Scientist: The starting design is an antibody Fv aimed at Cmr5, a CRISPR type III-B/RAMP module-associated protein from the TACK group. How does it sit on the target?

Target: MQNDTETKIKQDILAEIQTLEENYKIIYGFIAGTDYDPSTIGTSMQTFKDSLSRASAYVLALYNLKGRRVNIPWESLFTSLDYALATLSTSATIKQRDAVRAILSMSQEQMGQVLSYFAALKESLKS

Starting design: VH: QVQLVQSGAEVKKPGSSVKVSCKASGGTFTFYEYHWVRQAPGQGLEWIGRIFPYFDEINYNQKFKGRATITADKSTSTAYMELSSLRSEDTAVYYCARNTLKNPQLTLYWGQGTLVTVSS VL: QIQLTQSPSSLSASVGDRVTITCSASSSESYLYWYQQKPGKAPKAWIYYTDKLVSGVPSRFSGSGSGTDYTLTISSLQPEDFATYYCQQNSSKGLTFGGGTKVEIK

This is the structural model for those sequences.
Amino acid sequence: MQNDTETKIKQDILAEIQTLEENYKIIYGFIAGTDYDPSTIGTSMQTFKDSLSRASAYVLALYNLKGRRVNIPWESLFTSLDYALATLSTSATIKQRDAVRAILSMSQEQMGQVLSYFAALKESLKS
Amino acid sequence: QVQLVQSGAEVKKPGSSVKVSCKASGGTFTFYEYHWVRQAPGQGLEWIGRIFPYFDEINYNQKFKGRATITADKSTSTAYMELSSLRSEDTAVYYCARNTLKNPQLTLYWGQGTLVTVSS
Amino acid sequence: QIQLTQSPSSLSASVGDRVTITCSASSSESYLYWYQQKPGKAPKAWIYYTDKLVSGVPSRFSGSGSGTDYTLTISSLQPEDFATYYCQQNSSKGLTFGGGTKVEIK
């Protein structure tokens, strides 16, 4: 049923929004250098990226059901996250950790815009 | 452009309360931390607390825990700080300040300040 | 809570002098930030991440330090630099300012 399919897509989007929010908070703390746990930042960046990929696909599917087109304006964020992940995987030094932080700082506005988009979407899905 | 506009000066009696507002514009209100900082005449800066509206997260300087209440109204993009049981030593300029996403530890934007005078 | 101790509390210097202000932290776990405040005005962010200048801050200003000991330096003091300078840390445990250093021009 189309209503069942739409409901499932909405539920999947809501679950991904929660995952995005949780991992953004960890990334935010890493950029700030205050609540940093180096053992979790790589996992959080990867989880955020994967969740954003799935959420993007679910948004496209939802709009396709409604006969509408939507743009996903954060494709460059995936490239930035991949670069940060690759940089972190080769790093044991403070210098390389600062390089990862710098990459993430340049992408911070995009990550905030992603969360703003999904916060508004979450509100619209309640109807 | 980011602007933080605070409510006007207040004169209060000891034992009463004051609530200072901070109307924010520029950017999405909930994605920033809003800090409250005060400065008594001739003294340094003293942090009262902060709110991060997106996560509904509030932290207080232990000195003010129990007397300060920090809130935010997302619908009006306004942060509030209420200080109760006022004393003469609470006479100060009260500032709100907002961080940035690029540098979350940096309070780059400051309101104009609100003078609160506590006298009998 | 992290405590920040600034030194000196005040100083007087002539135009063109090199001025150094210190900030000592009780813990080395934070980046350090500096703010300039002129009388009757809100503080202005000045230096972030210990040694990075906020946009518009003149290049005669510099920040340095690591661990618990940090400095702000003005290489050649100008009349517009008289102000009070505050160091700051910001962590999940809260935000702390140093006591301030008032710079007066002779």

Colleague: It has no reliable placement. Every structure and binding verdict here comes from computation, not measurement. Numbering is sequential along each chain; antibody residues are marked VH or VL, and the rest are the target's.

Scientist: Should I worry that VH Glu33→Tyr, VH Pro104→Tyr and VL Tyr31→Leu might wreck binding?

Colleague: Yes, binding is predicted to worsen. Neither design docks convincingly, so contacts can't say why. The start remains our template, the design each mutant is built on.

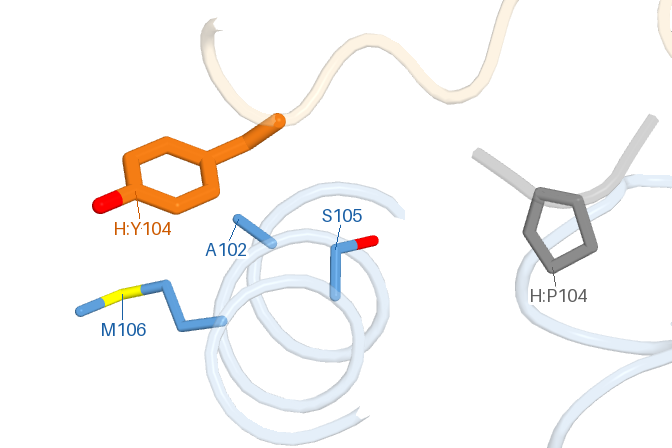
VH Pro104→Tyr near target Ala102, Ser105 and Met106, with the old binder laid onto the new pose (old side chain gray, new orange, target blue). Only one of the repeated predictions is pictured each time, with dashes for its possible hydrogen bonds; the text counts only contacts that most of the models share.

Scientist: Is binding gained or reduced with VH Thr28→Asn, VH Gln105→Tyr and VL Tyr33→Trp?

Colleague: Neither; it is predicted to be about the same. The placement is still uncertain, and the template stays.

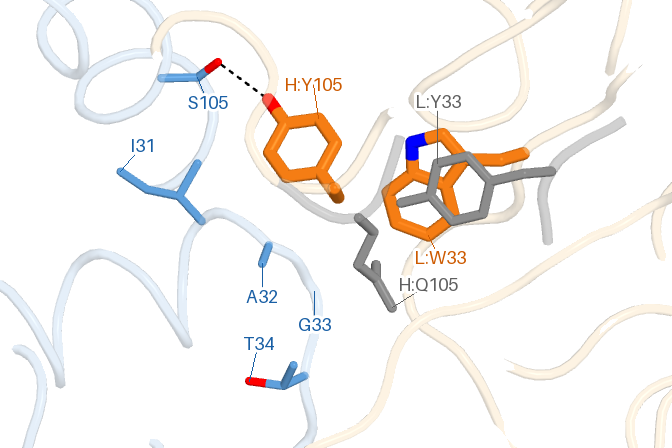
VH Gln105→Tyr and VL Tyr33→Trp with target Ile31 through Thr34 and Ser105.

Scientist: Is the mutant with VH Lys102→Asn, VH Gln105→Trp and VL Ser92→Asn a poorer binder than the template?

Colleague: Yes, a poorer one by prediction, again with no trustworthy contacts to explain it.

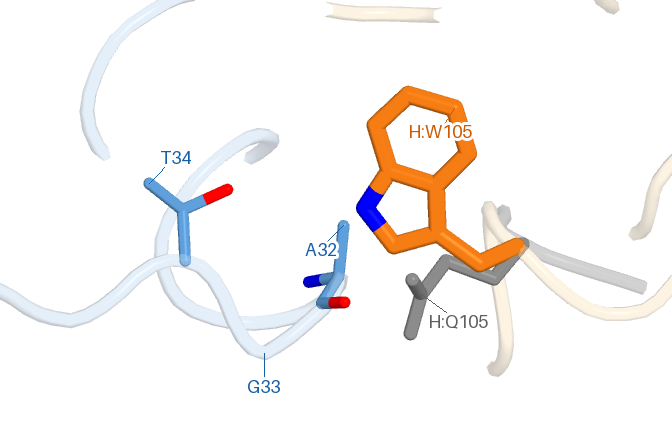
VH Gln105→Trp beside target Ala32, Gly33 and Thr34.

Scientist: Should I worry about VH Phe31→Gly, VH Asn99→Gln and VL Ser30→Asn?

Colleague: No, predicted binding improves greatly, and this becomes the template. The Fv now has a defined pose. The backbone of VH Gly31 in CDR-H1 hydrogen-bonds to target Tyr24, so shedding the ring may let the loop approach. VH Gln99 in CDR-H3 lies against Tyr28 and hydrogen-bonds to it and Gln108, perhaps helped by its longer reach. VL Asn30 makes no lasting contact. The substitutions arrive together, so none earns sole credit.

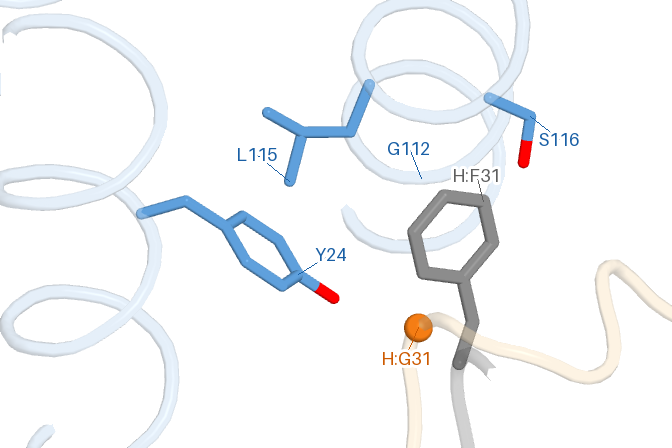
VH Phe31→Gly among target Tyr24, Gly112, Leu115 and Ser116.

Scientist: Is binding gained or reduced with VH Glu57→Tyr, VH Asn103→Met and VL Asn90→Met?

Colleague: Sharply reduced in the model, and the pose becomes uncertain. In the template, VH Glu57 forms a salt bridge with target Lys25, VL Asn90 hydrogen-bonds to the Ala32 backbone, and VH Asn103 only grazes Ser105. Tyrosine lacks the charge and methionine the hydrogen-bond donor, which may explain the drop.

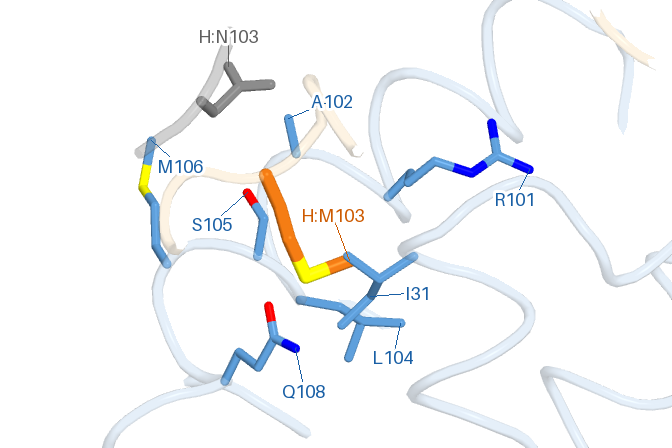
VH Asn103→Met, laid onto the template's pose, near target Arg101, Ala102 and Ser105.

Scientist: Do VH Phe52→Trp, VH Gln99→Leu and VH Leu101→Gly make a poorer binder?

Colleague: No, a far better predicted binder, and all three carry forward. VH Phe52 meets only target Tyr28, whereas the broader tryptophan spans Tyr24, Lys25 and Tyr28. VH Leu99 gives up the Gln108 bond but rests on Tyr28 and Ala32, with its backbone bonded to Tyr28. VH 101 hardly touches the target either way.

Elsewhere, VH Thr100 gains contact with Ile31 and VH Thr28 with Glu109 and Gln113, although VH Thr28 and VL Tyr49 each lose a hydrogen bond. Fuller nonpolar burial around Tyr28 plausibly drives the gain.

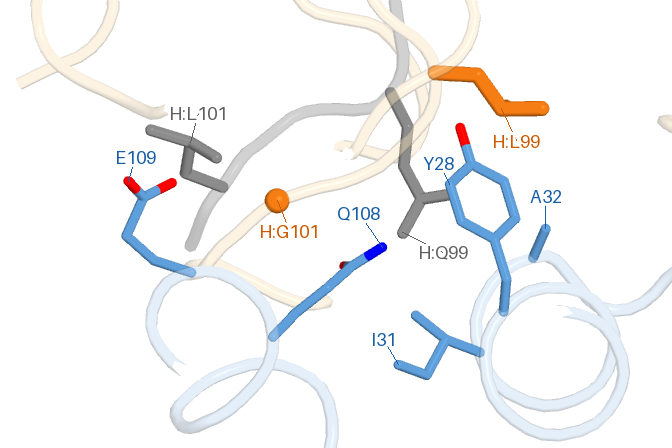
VH Gln99→Leu and VH Leu101→Gly with target Tyr28, Ala32 and Gln108.

Scientist: Might VH Gly31→Leu, VH Gly101→Leu and VL Asn90→Tyr damage binding?

Colleague: Yes, it is expected to weaken, although all three find partners: VH Leu31 meets target Gly112, VH Leu101 meets Tyr28 and Gln108, and VL Tyr90 meets Ala32 and Thr34. The hydrogen bonds to Tyr24 and Ala32 disappear, and VH Thr28 loses Glu109 and Gln113. Added bulk may displace CDR-H1.

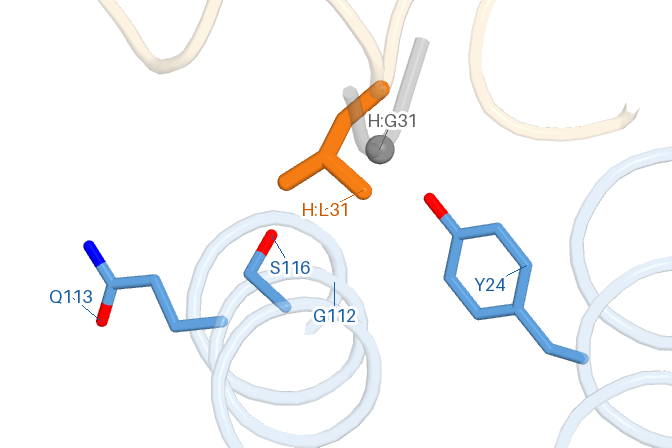
VH Gly31→Leu near target Tyr24, Gly112, Gln113 and Ser116.

Scientist: Is binding gained or reduced with VH Gly31→Leu, VH Leu99→Asn and VL Tyr31→Ser?

Colleague: Reduced, the prediction says. The same CDR-H1 contacts vanish, which casts suspicion on VH Leu31 without isolating it. VH Asn99 merely brushes target Tyr28, where leucine covers both it and Ala32. VL Ser31 keeps a hydrogen bond to Arg101 and adds a backbone bond with Gly33, but loses Asp98 and the ring's packing against Arg101.

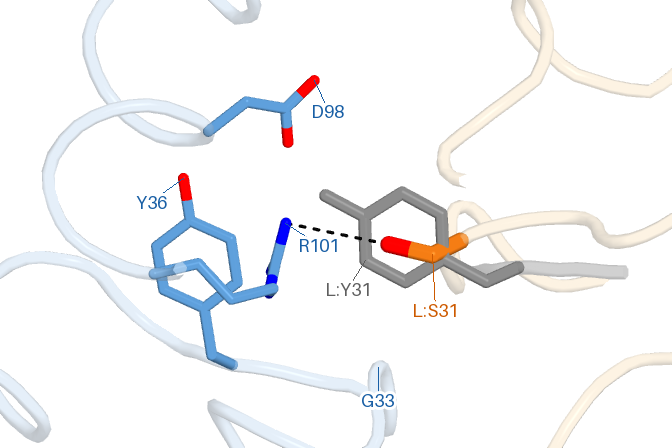
VL Tyr31→Ser with target Gly33, Tyr36, Asp98 and Arg101.

Scientist: Is the mutant with VH Tyr32→Leu, VH Glu57→Phe and VL Ser91→Gln a poorer binder?

Colleague: Yes, much poorer as modelled, with no dependable pose. VH Tyr32 lies against target Gln108 and hydrogen-bonds to Glu109, a bond leucine's side chain cannot make. Phenylalanine cannot keep the Lys25 salt bridge. VL Ser91 only skims Thr34, so the VH substitutions seem likelier causes.

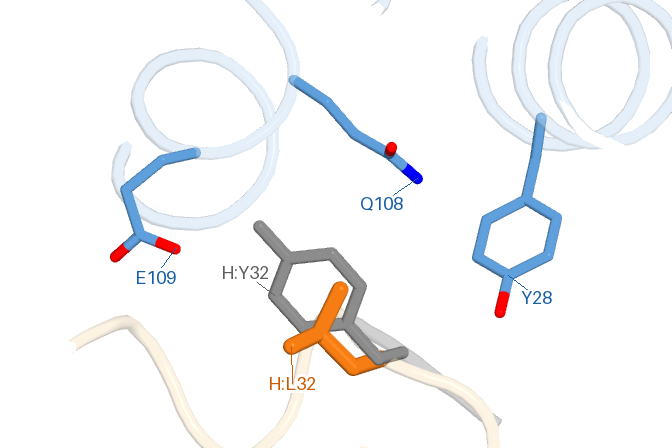
VH Tyr32→Leu, laid onto the template's pose, beside target Tyr28, Gln108 and Glu109.

Scientist: Should I be concerned about VH Gly31→Ser, VH Tyr54→Ser and VH Gly101→Leu?

Colleague: Yes, predicted binding falls steeply and the placement turns unreliable. VH Tyr54 hydrogen-bonds to target Glu21 and nestles against it, Leu115 and Ala119; serine is probably too short for that. Replacing both glycines may also restrict the shapes their loops can take.

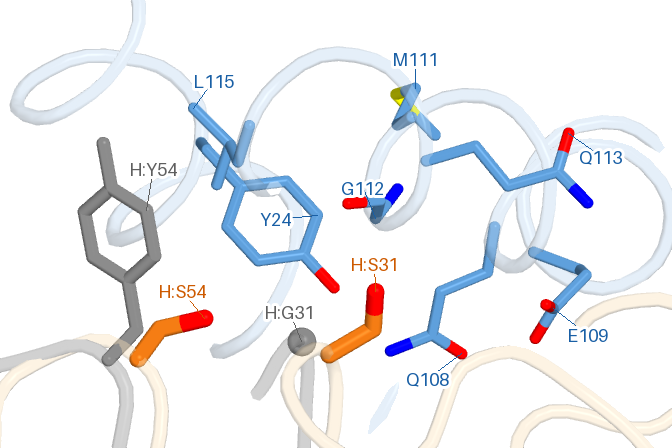
VH Tyr54→Ser and VH Gly31→Ser, laid onto the template's pose, near target Tyr24, Gly112 and Leu115.

Scientist: Do VH Pro104→Leu, VL Asn30→Ser and VL Ser92→Arg raise or lower binding?

Colleague: They lower it greatly in the prediction, despite a new salt bridge from VL Arg92 to target Asp35. VH Leu104 keeps Ala102 but trades Ser105 for Met106, and VL Ser30 loses Tyr36. VH Thr100 also lets go of Ile31, Ala32 and Gln108, suggesting that the rigid proline helps hold CDR-H3 in shape.

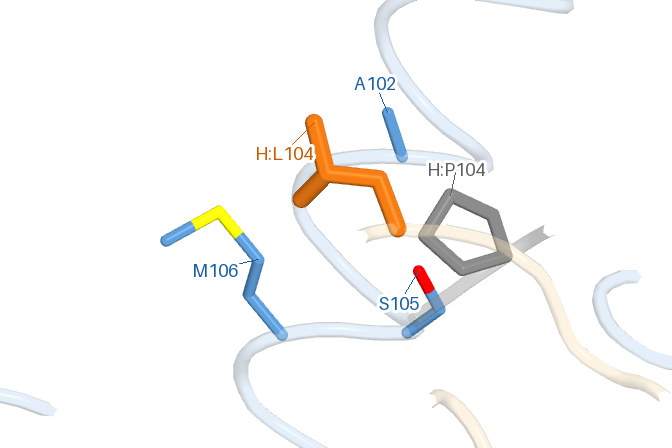
VH Pro104→Leu with target Ala102, Ser105 and Met106.

Scientist: Do VH Leu99→Lys, VH Pro104→Ala and VL Tyr49→Lys give a poorer binder than the template?

Colleague: Yes, far poorer by prediction, with no settled pose. One lysine would put charge into the nonpolar contact with target Tyr28 and Ala32. The other replaces a ring lying against Asp98 and Arg101, and the arginine might repel it. Alanine could also loosen CDR-H3.

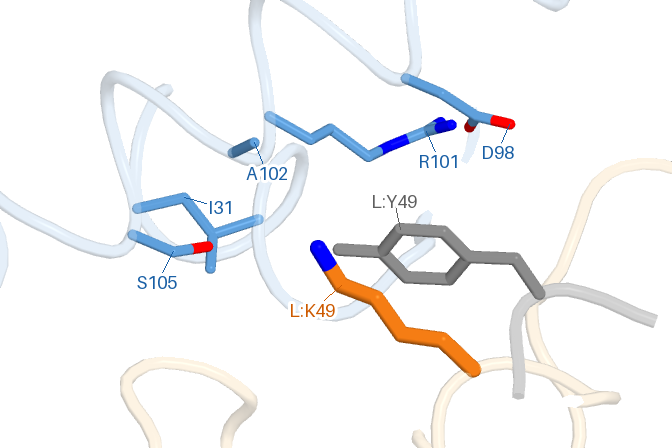
VL Tyr49→Lys near target Ile31, Asp98 and Arg101.

Scientist: Could VH Glu33→Tyr, VH Trp52→Leu and VH Leu99→Trp spoil binding?

Colleague: Yes, it is predicted to worsen greatly. VH Tyr33 keeps glutamate's contacts with target Tyr28, but VH Leu52 scarcely reaches that ring and loses Tyr24 and Lys25. VH Trp99 still meets Tyr28 and Ala32, without the backbone bond. The salt bridge from VL Lys52 to Asp98 goes too. Where the large ring sits seems to matter.

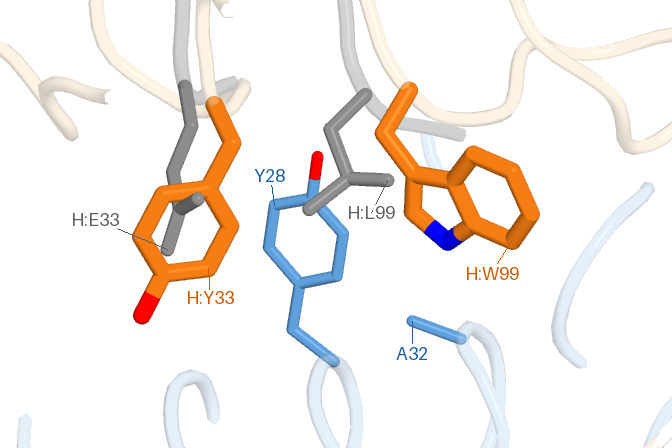
VH Leu99→Trp and VH Glu33→Tyr beside target Tyr28 and Ala32.

Scientist: Is binding gained or reduced with VH Thr30→Asn, VH Thr100→Ile and VL Tyr49→Phe?

Colleague: Reduced, as computed. VH Asn30 preserves the hydrogen bond to target Ser116. VH Ile100 touches more residues but forfeits the bond to Gln108, while VL Phe49 keeps Arg101 and loses Asp98. Both remove a hydroxyl, and the extra packing apparently doesn't compensate.

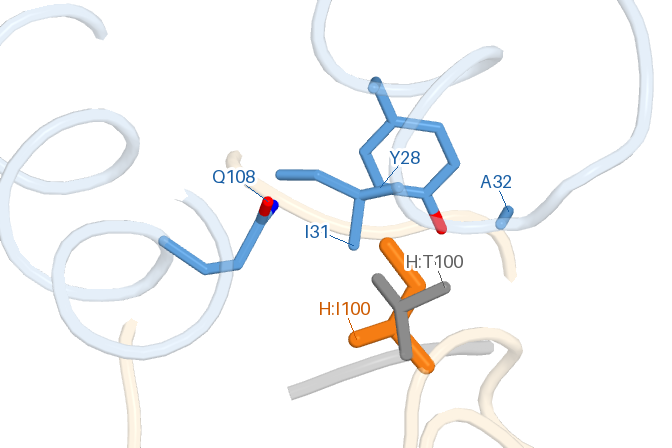
VH Thr100→Ile among target Tyr28, Ile31, Ala32 and Gln108.

Scientist: Which design ranks highest overall?

Colleague: The one carrying VH Phe31→Gly, VH Phe52→Trp, VH Asn99→Leu, VH Leu101→Gly and VL Ser30→Asn. Its interface is confidently modelled, and it is predicted to bind far better than the start.

Its sequence: VH: QVQLVQSGAEVKKPGSSVKVSCKASGGTFTGYEYHWVRQAPGQGLEWIGRIWPYFDEINYNQKFKGRATITADKSTSTAYMELSSLRSEDTAVYYCARLTGKNPQLTLYWGQGTLVTVSS VL: QIQLTQSPSSLSASVGDRVTITCSASSSENYLYWYQQKPGKAPKAWIYYTDKLVSGVPSRFSGSGSGTDYTLTISSLQPEDFATYYCQQNSSKGLTFGGGTKVEIK

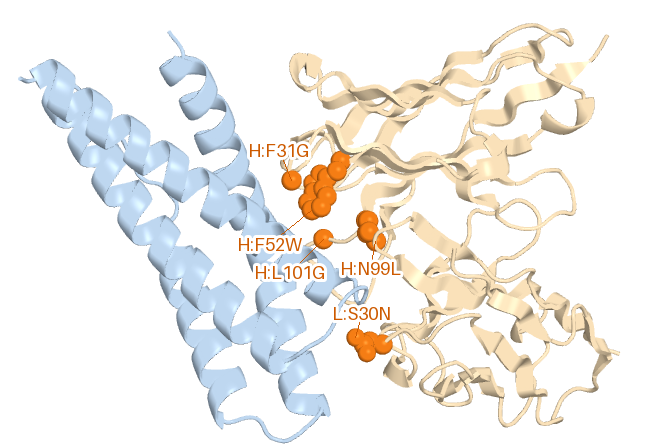
The whole final complex, target pale blue and binder pale orange, with side chains that differ from the start as orange spheres.

Scientist: So what does this target want from a binder?

Colleague: Substitutions come in groups, so individual roles are inferred. The predictions favor nonpolar cover around target Tyr28, with a broad aromatic at VH 52 and leucine at VH 99. They also favor glycine at VH 31 and VH 101 and proline at VH 104, probably for loop shape.

Around that core, they favor matched polar groups: VH Glu57 for Lys25, VH Tyr54 for Glu21, VH Tyr32 for Glu109, VH Thr100 for Gln108, VL Asn90 for the Ala32 backbone, and VL Tyr31 and VL Tyr49 for Asp98 and Arg101. They disfavor bulk at VH 31, charge or a large ring at VH 99, and trading those polar partners for hydrophobic contact alone.